User: A tryptophan on one helix of this bacterial Fis-type helix-turn-helix target meets several side chains of a 69-residue minibinder. How does the rest fit?

Target: MAKLRRLSPNLKLIVRDFEIDKLHDLMQSGKVNLAIAFPDYIPDSYPIVTLFEEHHVCVASPNASIAQFPPSLADVANYPSIIASPSRPNFKGSIDDWFKQFGLKRNIVISAPCFSVVPMYLKTTDSIAFLPSRAIKGLDLIEIALEQSPDKFDVIAAWHPRYNEDALQKWVVSLLKESE

Starting binder: SPDYSKAFTLFLFAKKLIERLSRILDDGEDEEAKRLLKGKRIVPILYTPGGNPEAPPAIEIQFEDIDDN

Predicted complex (target, then binder):
Amino acid sequence: MAKLRRLSPNLKLIVRDFEIDKLHDLMQSGKVNLAIAFPDYIPDSYPIVTLFEEHHVCVASPNASIAQFPPSLADVANYPSIIASPSRPNFKGSIDDWFKQFGLKRNIVISAPCFSVVPMYLKTTDSIAFLPSRAIKGLDLIEIALEQSPDKFDVIAAWHPRYNEDALQKWVVSLLKESE
Amino acid sequence: SPDYSKAFTLFLFAKKLIERLSRILDDGEDEEAKRLLKGKRIVPILYTPGGNPEAPPAIEIQFEDIDDN
């Protein structure tokens, strides 16, 4: 049985589908002190701090056939792949754009509704997935060595300049930098 | 276009953030946190990719006053 955790009355977490068109509009509403996002979504005029850098890794079960030899990039692209695509079964992202730079297209065989189930499918099929490197910690999965890797990406915090001197804002930024 | 694999990064970060905030708020040793959050609630909002593929994943941080009286 998992241990149940009680949250402080000073803390409330909300998880929701994102239906708001632009992050800029959220920040302009006056209710958002700070946003955590990727640089591509933040207008250049906003103050930012980089929280951490991340990258994708190609992962498989330790028993996957691809684990036996160093694969070429074409071998990886042709290998049965699992993606998570919550709104469209075959939606593709930066990994597919990256393969396209080499004239390659992934062989997607499973499209799962969320990332939490991808490790389960990896353990029951001879397949691969691309996941953020932090996602595989503590899982019985191995990283497949790549001849070339997708570009790294930053996770940033951004805020409206009106909060530059706000003590609570500064405290949150410090907390976020320590929490990566 | 949105990148759902990158969005998973924010989910993992949100989990770590909640764990960190819970420790700070329960521990009581952070005097600055106690002063700054007196009468306030910190509200992380995790936006996940939904039906709109153009909507970016994000975490926003809001503060609200605790209506205690």

Model: The binder's first helix lies along a largely nonpolar surface, its second covers that tryptophan, target W171, and its two strands pair with target strands. All structures and binding changes here are computed, not measured. Each variant is compared with the template, the best design so far.

User: Binder F63, on strand two, touches target N33, L168 and V172, while binder E64 pairs with target K12. Suppose F63L/E64D were present. Would this be a poorer binder?

Model: Yes, it is predicted to be poorer. Leucine keeps those neighbours, but the shorter aspartate loses the salt bridge, a plausible cause.

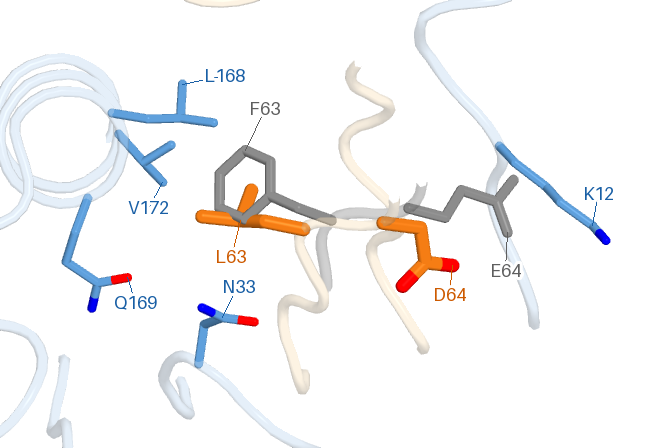
F63L/E64D near target K12, L168 and V172, with old side chains gray, new ones orange and target residues blue. These views use one predicted model apiece and draw its polar contacts as dashes; the discussion ignores those that don't recur across predictions.

User: Does T9V/V43Y/F63R impair binding? In helix one, T9 meets target F52, E54 and F153; in strand one, V43 meets target K12 and I14.

Model: Yes, predicted binding is greatly impaired. Valine trades target F153 for P132, tyrosine keeps its partners, and arginine leaves target V172 for D166 and Q169. Lost packing may contribute, but no substitution is isolated.

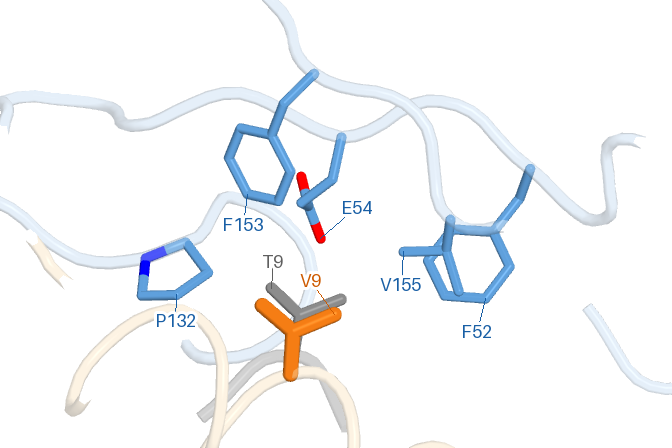
T9V beside target F52, E54, P132 and F153.

User: Would E60A/F63K make the binder better? E60, on strand two, rests against target V32.

Model: Probably, yes, and this becomes the template. Alanine keeps that contact, while lysine forms a salt bridge with target D166 and hydrogen-bonds to Q169. Either those bonds or removing a charge beside valine could help.

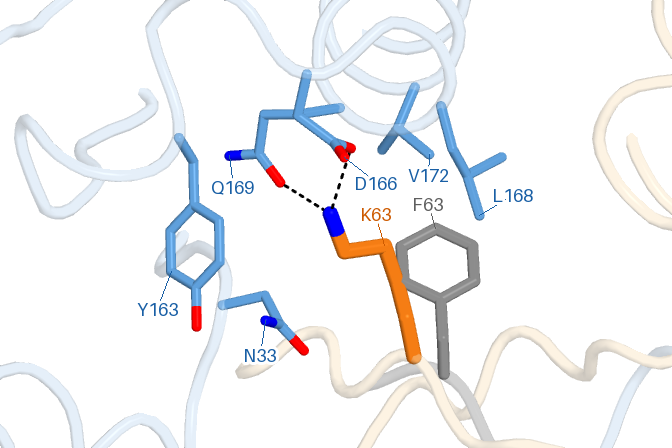
F63K near target D166, L168 and Q169.

User: In helix one, L10 touches target F38 and V155, and I18 target L13. Loop residue D30 grazes target W171, and T48 pairs with target R16's backbone. Does L10Y/I18Q/D30R/T48A leave binding intact?

Model: No, predicted binding falls sharply, and the binder cannot be placed reliably. Added bulk at 10 or polarity at 18 may disrupt nonpolar packing.

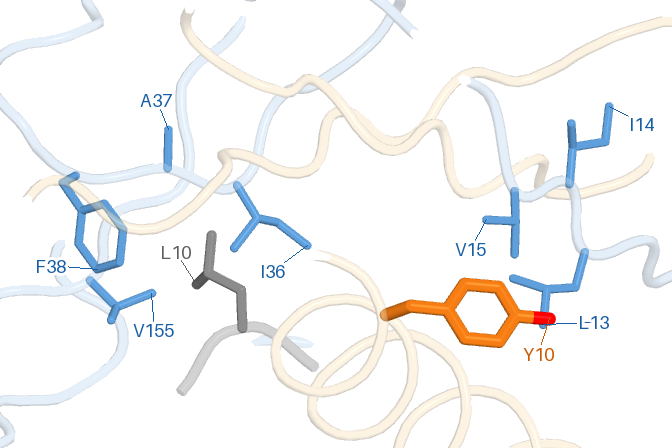
L10Y, laid onto the earlier pose, near target I36, F38 and V155.

User: Imagine the template with only L12F/R23K/L36F changed. In helix one, L12 meets target A135 and R23 skims target R5; helix two's L36 contacts target A167, L168 and W171. How would affinity compare?

Model: Much lower affinity is predicted, with no dependable placement. The phenylalanines may be too bulky where leucines fit.

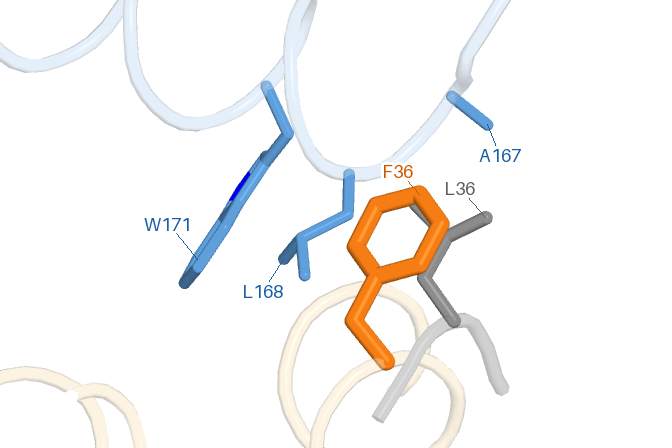
L36F beside target A167, L168 and W171.

User: Does binding get worse or better with L12N/D30K/P57I? Loop residue P57 touches target I20.

Model: Worse, by prediction. The binder shifts, isoleucine pairs with target I36's backbone, and lysine finds no steady partner. Asparagine only brushes target R134 and A135, suggesting lost packing.

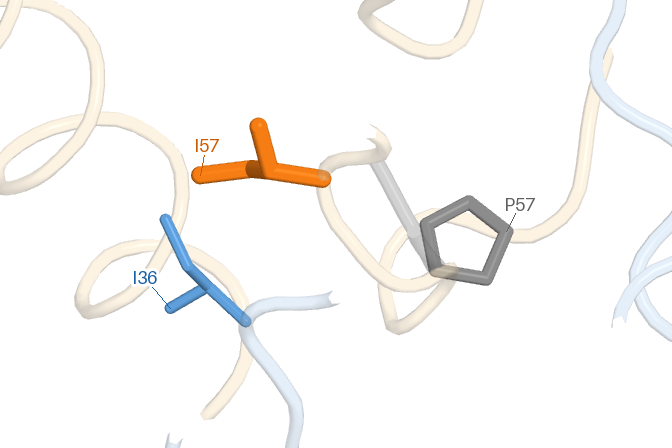
P57I near target I36, with the old binder laid onto the new pose.

User: In helix one, S5 hydrogen-bonds to target H56 and touches F115, and K6 meets target F38 and F153. Loop residue A55 touches target P86. Would S5R/K6Y/T48S/A55V give a poorer binder?

Model: Yes, a far poorer one is expected. Positions 6 and 48 keep their contacts, valine moves to target I20, and arginine turns toward target S94, perhaps because it cannot fit serine's space.

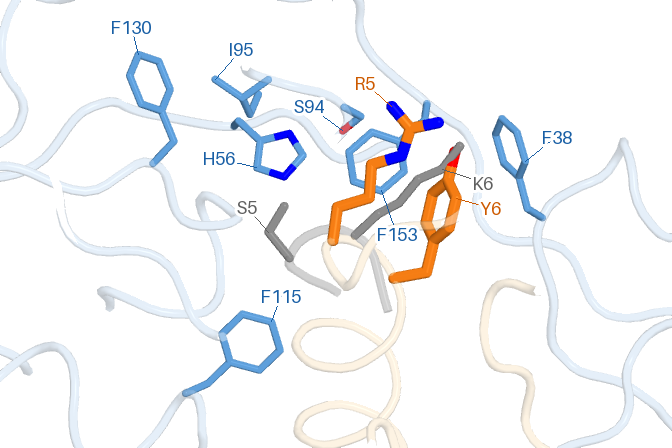
S5R/K6Y near target F38, H56, S94 and F153.

User: Does S5A/P44L impair binding? P44, on strand one, touches target L11 and pairs with I14.

Model: No, modelled binding is left intact, and the template stays. Alanine still meets target H56, so serine's hydrogen bond seems dispensable, though leucine's added backbone bond to target K12 could compensate.

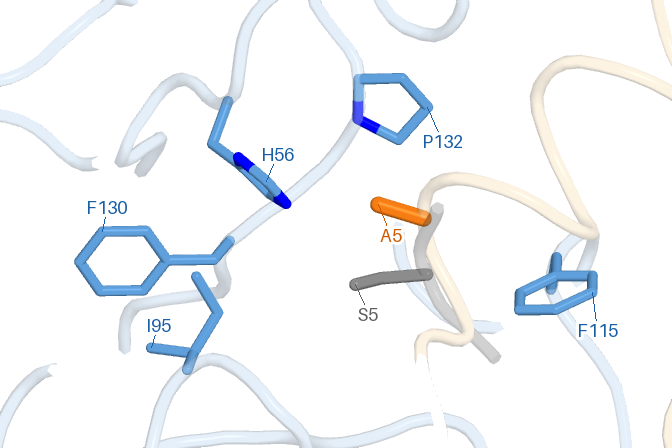
S5A beside target H56 and F115.

User: In helix one, L21 meets target L11, W171 and L175, and D26 pairs with target R5. Binder loop residue E54 hydrogen-bonds to target F115 and S116. Would L21Y/D26E/E54L be better?

Model: Probably not; it looks far worse, and its placement is uncertain. Tyrosine may crowd a nonpolar cluster, and leucine cannot supply glutamate's side-chain hydrogen bonds.

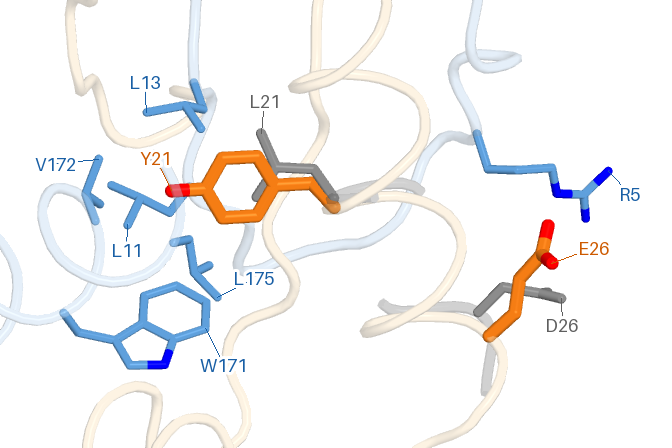
L21Y/D26E near target R5, L11, W171 and L175.

User: Does I42A/K63R leave binding intact? I42, on strand one, pairs with target N10 and K12 and touches W171; binder K63 bridges to target D166.

Model: No, predicted binding is severely impaired. Arginine retains the bridge but loses the bond to target Q169, while alanine scarcely reaches target N10. The strand may need a larger side chain to stay seated.

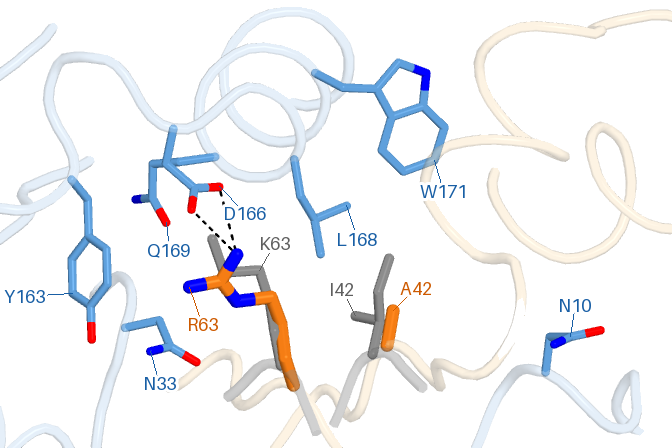
I42A/K63R near target N10, D166, Q169 and W171.

User: Imagine Y4M/V43I/I45F. Y4, in helix one, lies against target S85, P86, S87 and F115, and I45, in strand one, against target I14. How would affinity compare?

Model: Predicted affinity is lower. The strand keeps its partners and adds target R16, but methionine retains only target P86, so losing the broad ring is a likely cost.

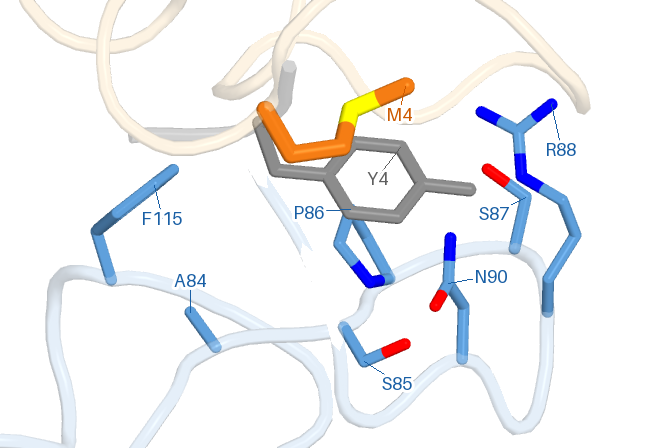
Y4M near target S85, P86, S87 and F115.

User: Is binding worse or better with S1A/N52D/A60I? Terminal S1 grazes target K92, loop residue N52 hydrogen-bonds to target P86's backbone, and A60 touches target V32.

Model: Worse is the prediction. Isoleucine adds target L23 and A35, and alanine stays peripheral. Aspartate loses its hold, perhaps because it lacks asparagine's hydrogen-bond donor.

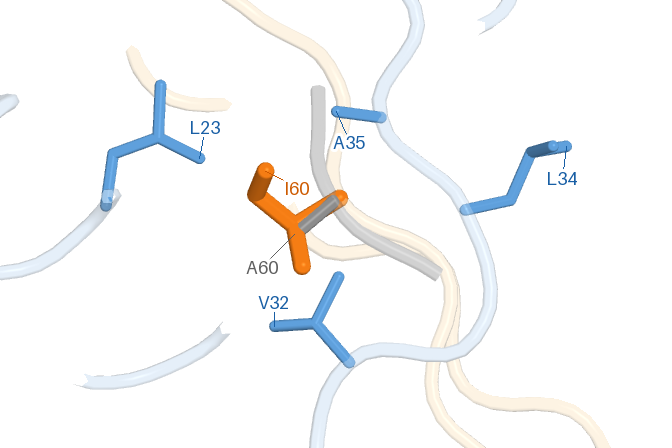
A60I beside target L23, V32 and A35.

User: Y47, on strand one, contacts target R16, F18 and L26, and loop residue P49 skims target D17 and S87. Suppose Y47F/P49V/K63F were present. Would the binder be poorer?

Model: No, it is predicted to be better, and becomes the template. F47 keeps target R16 and F18, while V49 makes only glancing contact. F63 gives up the salt bridge and regains target V172. Nonpolar packing may repay that loss, but the credit cannot be divided.

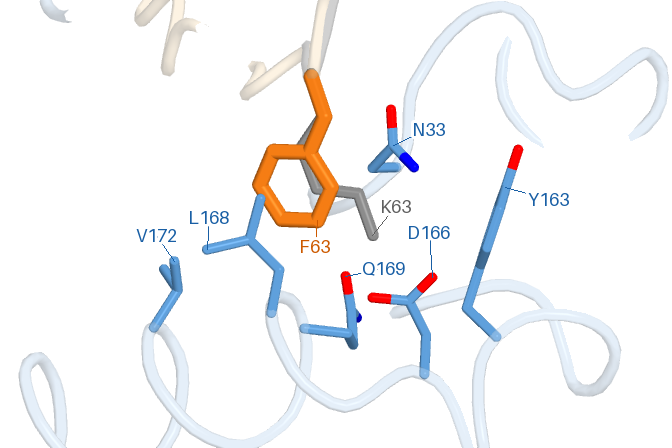
K63F near target D166, L168 and V172.

User: Does F8M/R41Y/Q62I impair binding? Helix residue F8 meets target F115, P132 and A135. On the strands, R41 bonds to target P9's backbone near the likewise positive K12, and Q62 to target K31's backbone.

Model: No, computed binding is about the same, so the template stays. Methionine trades target A135 for L131, tyrosine lies along target P9, N10 and K12, and isoleucine meets target V32. Relieved repulsion may offset lost hydrogen bonds.

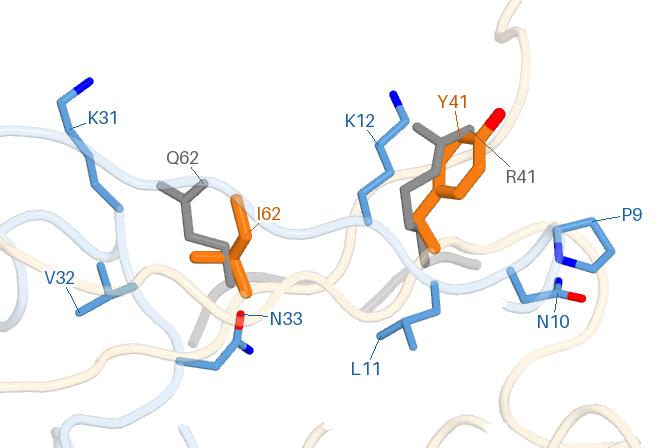
R41Y/Q62I near target P9, K12, K31 and V32.

User: Would I45M/E54L make it better? I45 now touches target I14 and R16, and binder E54 still bonds to target F115 and S116.

Model: Probably not; it looks worse. Methionine loses target R16, and leucine only brushes target C114 and S116. Both variants carrying E54L decline, suggesting glutamate's hydrogen bonds matter.

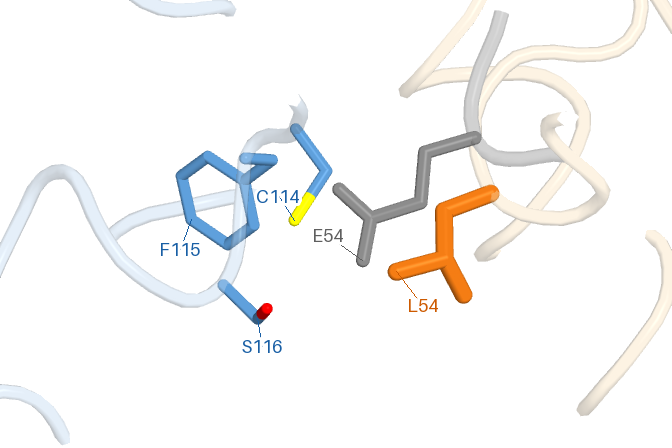
E54L beside target C114, F115 and S116.

User: With L10 against target F38 and V155, and F63 against target L168 and V172, does L10Y/F63T leave binding intact?

Model: No, predicted binding drops steeply. The binder shifts, tyrosine makes only faint contacts, and threonine loses target V172. Crowding at 10 and underfilling at 63 could both contribute.

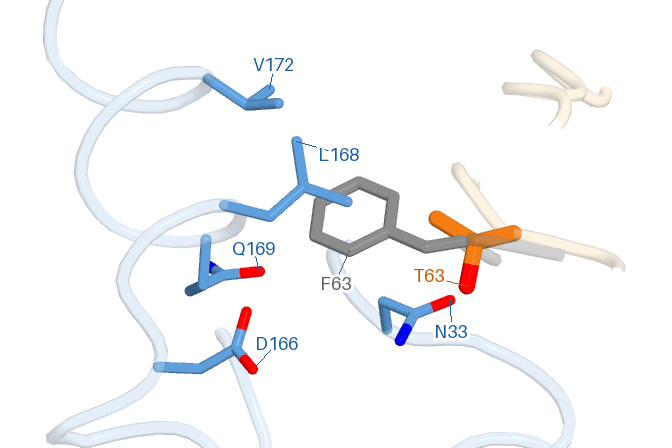
F63T near target N33, L168 and V172.

User: Imagine D27E/R41V/P44L/Q62A. D27, in helix one, grazes target R5; the other three bond to the backbones of target P9, I14 and K31, respectively. How would affinity compare?

Model: Higher affinity is predicted, and all four are kept. Valine meets target N10 and K12 without repulsion, while leucine touches target L13 and pairs with K12 through the backbone NH that proline lacks. E27 and A62 make little contact. Better strand pairing is plausible, although P44L brings no gain alongside S5A.

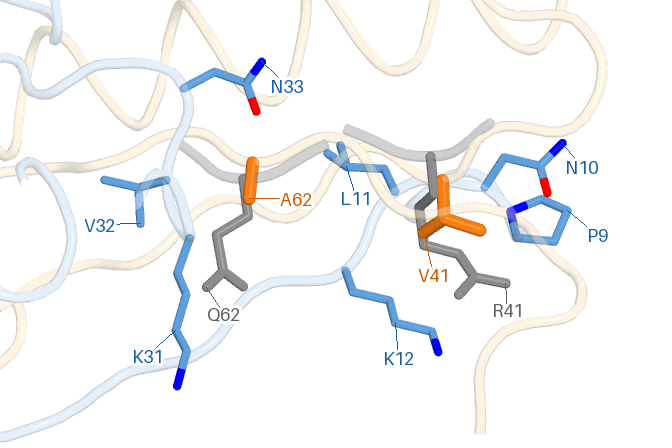
R41V/Q62A near target N10, K12, K31 and V32.

User: Which design is best overall?

Model: That variant, predicted to bind far better than the start, with a confidently modelled interface. It carries D27E/R41V/P44L/Y47F/P49V/E60A/Q62A, with F63 restored.

Final binder: SPDYSKAFTLFLFAKKLIERLSRILDEGEDEEAKRLLKGKVIVLILFTVGGNPEAPPAIAIAFEDIDDN

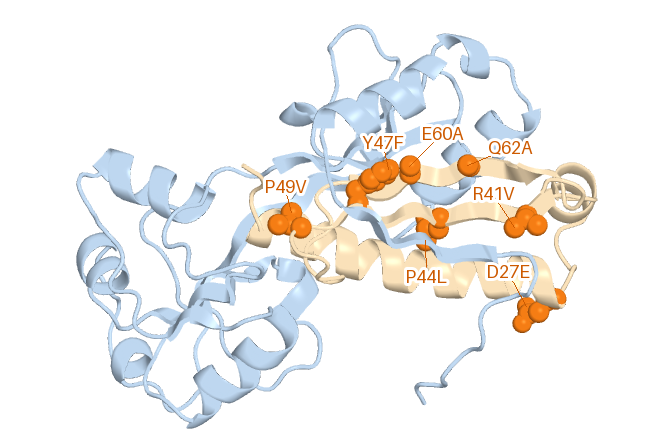
The final complex, target pale blue and binder pale orange, with side chains that differ from the start as orange spheres.

User: What does this target want from a binder?

Model: Since substitutions come in groups, each preference is an inference. The predictions favor backbone pairing along both binder strands, with substantial nonpolar side chains at 42 and 44, an uncharged 41 beside target K12, and alanine at 60. Phenylalanine or lysine can serve at 63. On the binder's helices, they favor an aromatic 4, a small 5, and aliphatic residues at 10, 12, 18, 21 and 36, the last against target W171. Binder N52 and E54 supply loop hydrogen bonds. The predictions discourage swapping those helical leucines for aromatics, enlarging 5, shrinking 42, or removing the loop's hydrogen-bonding groups.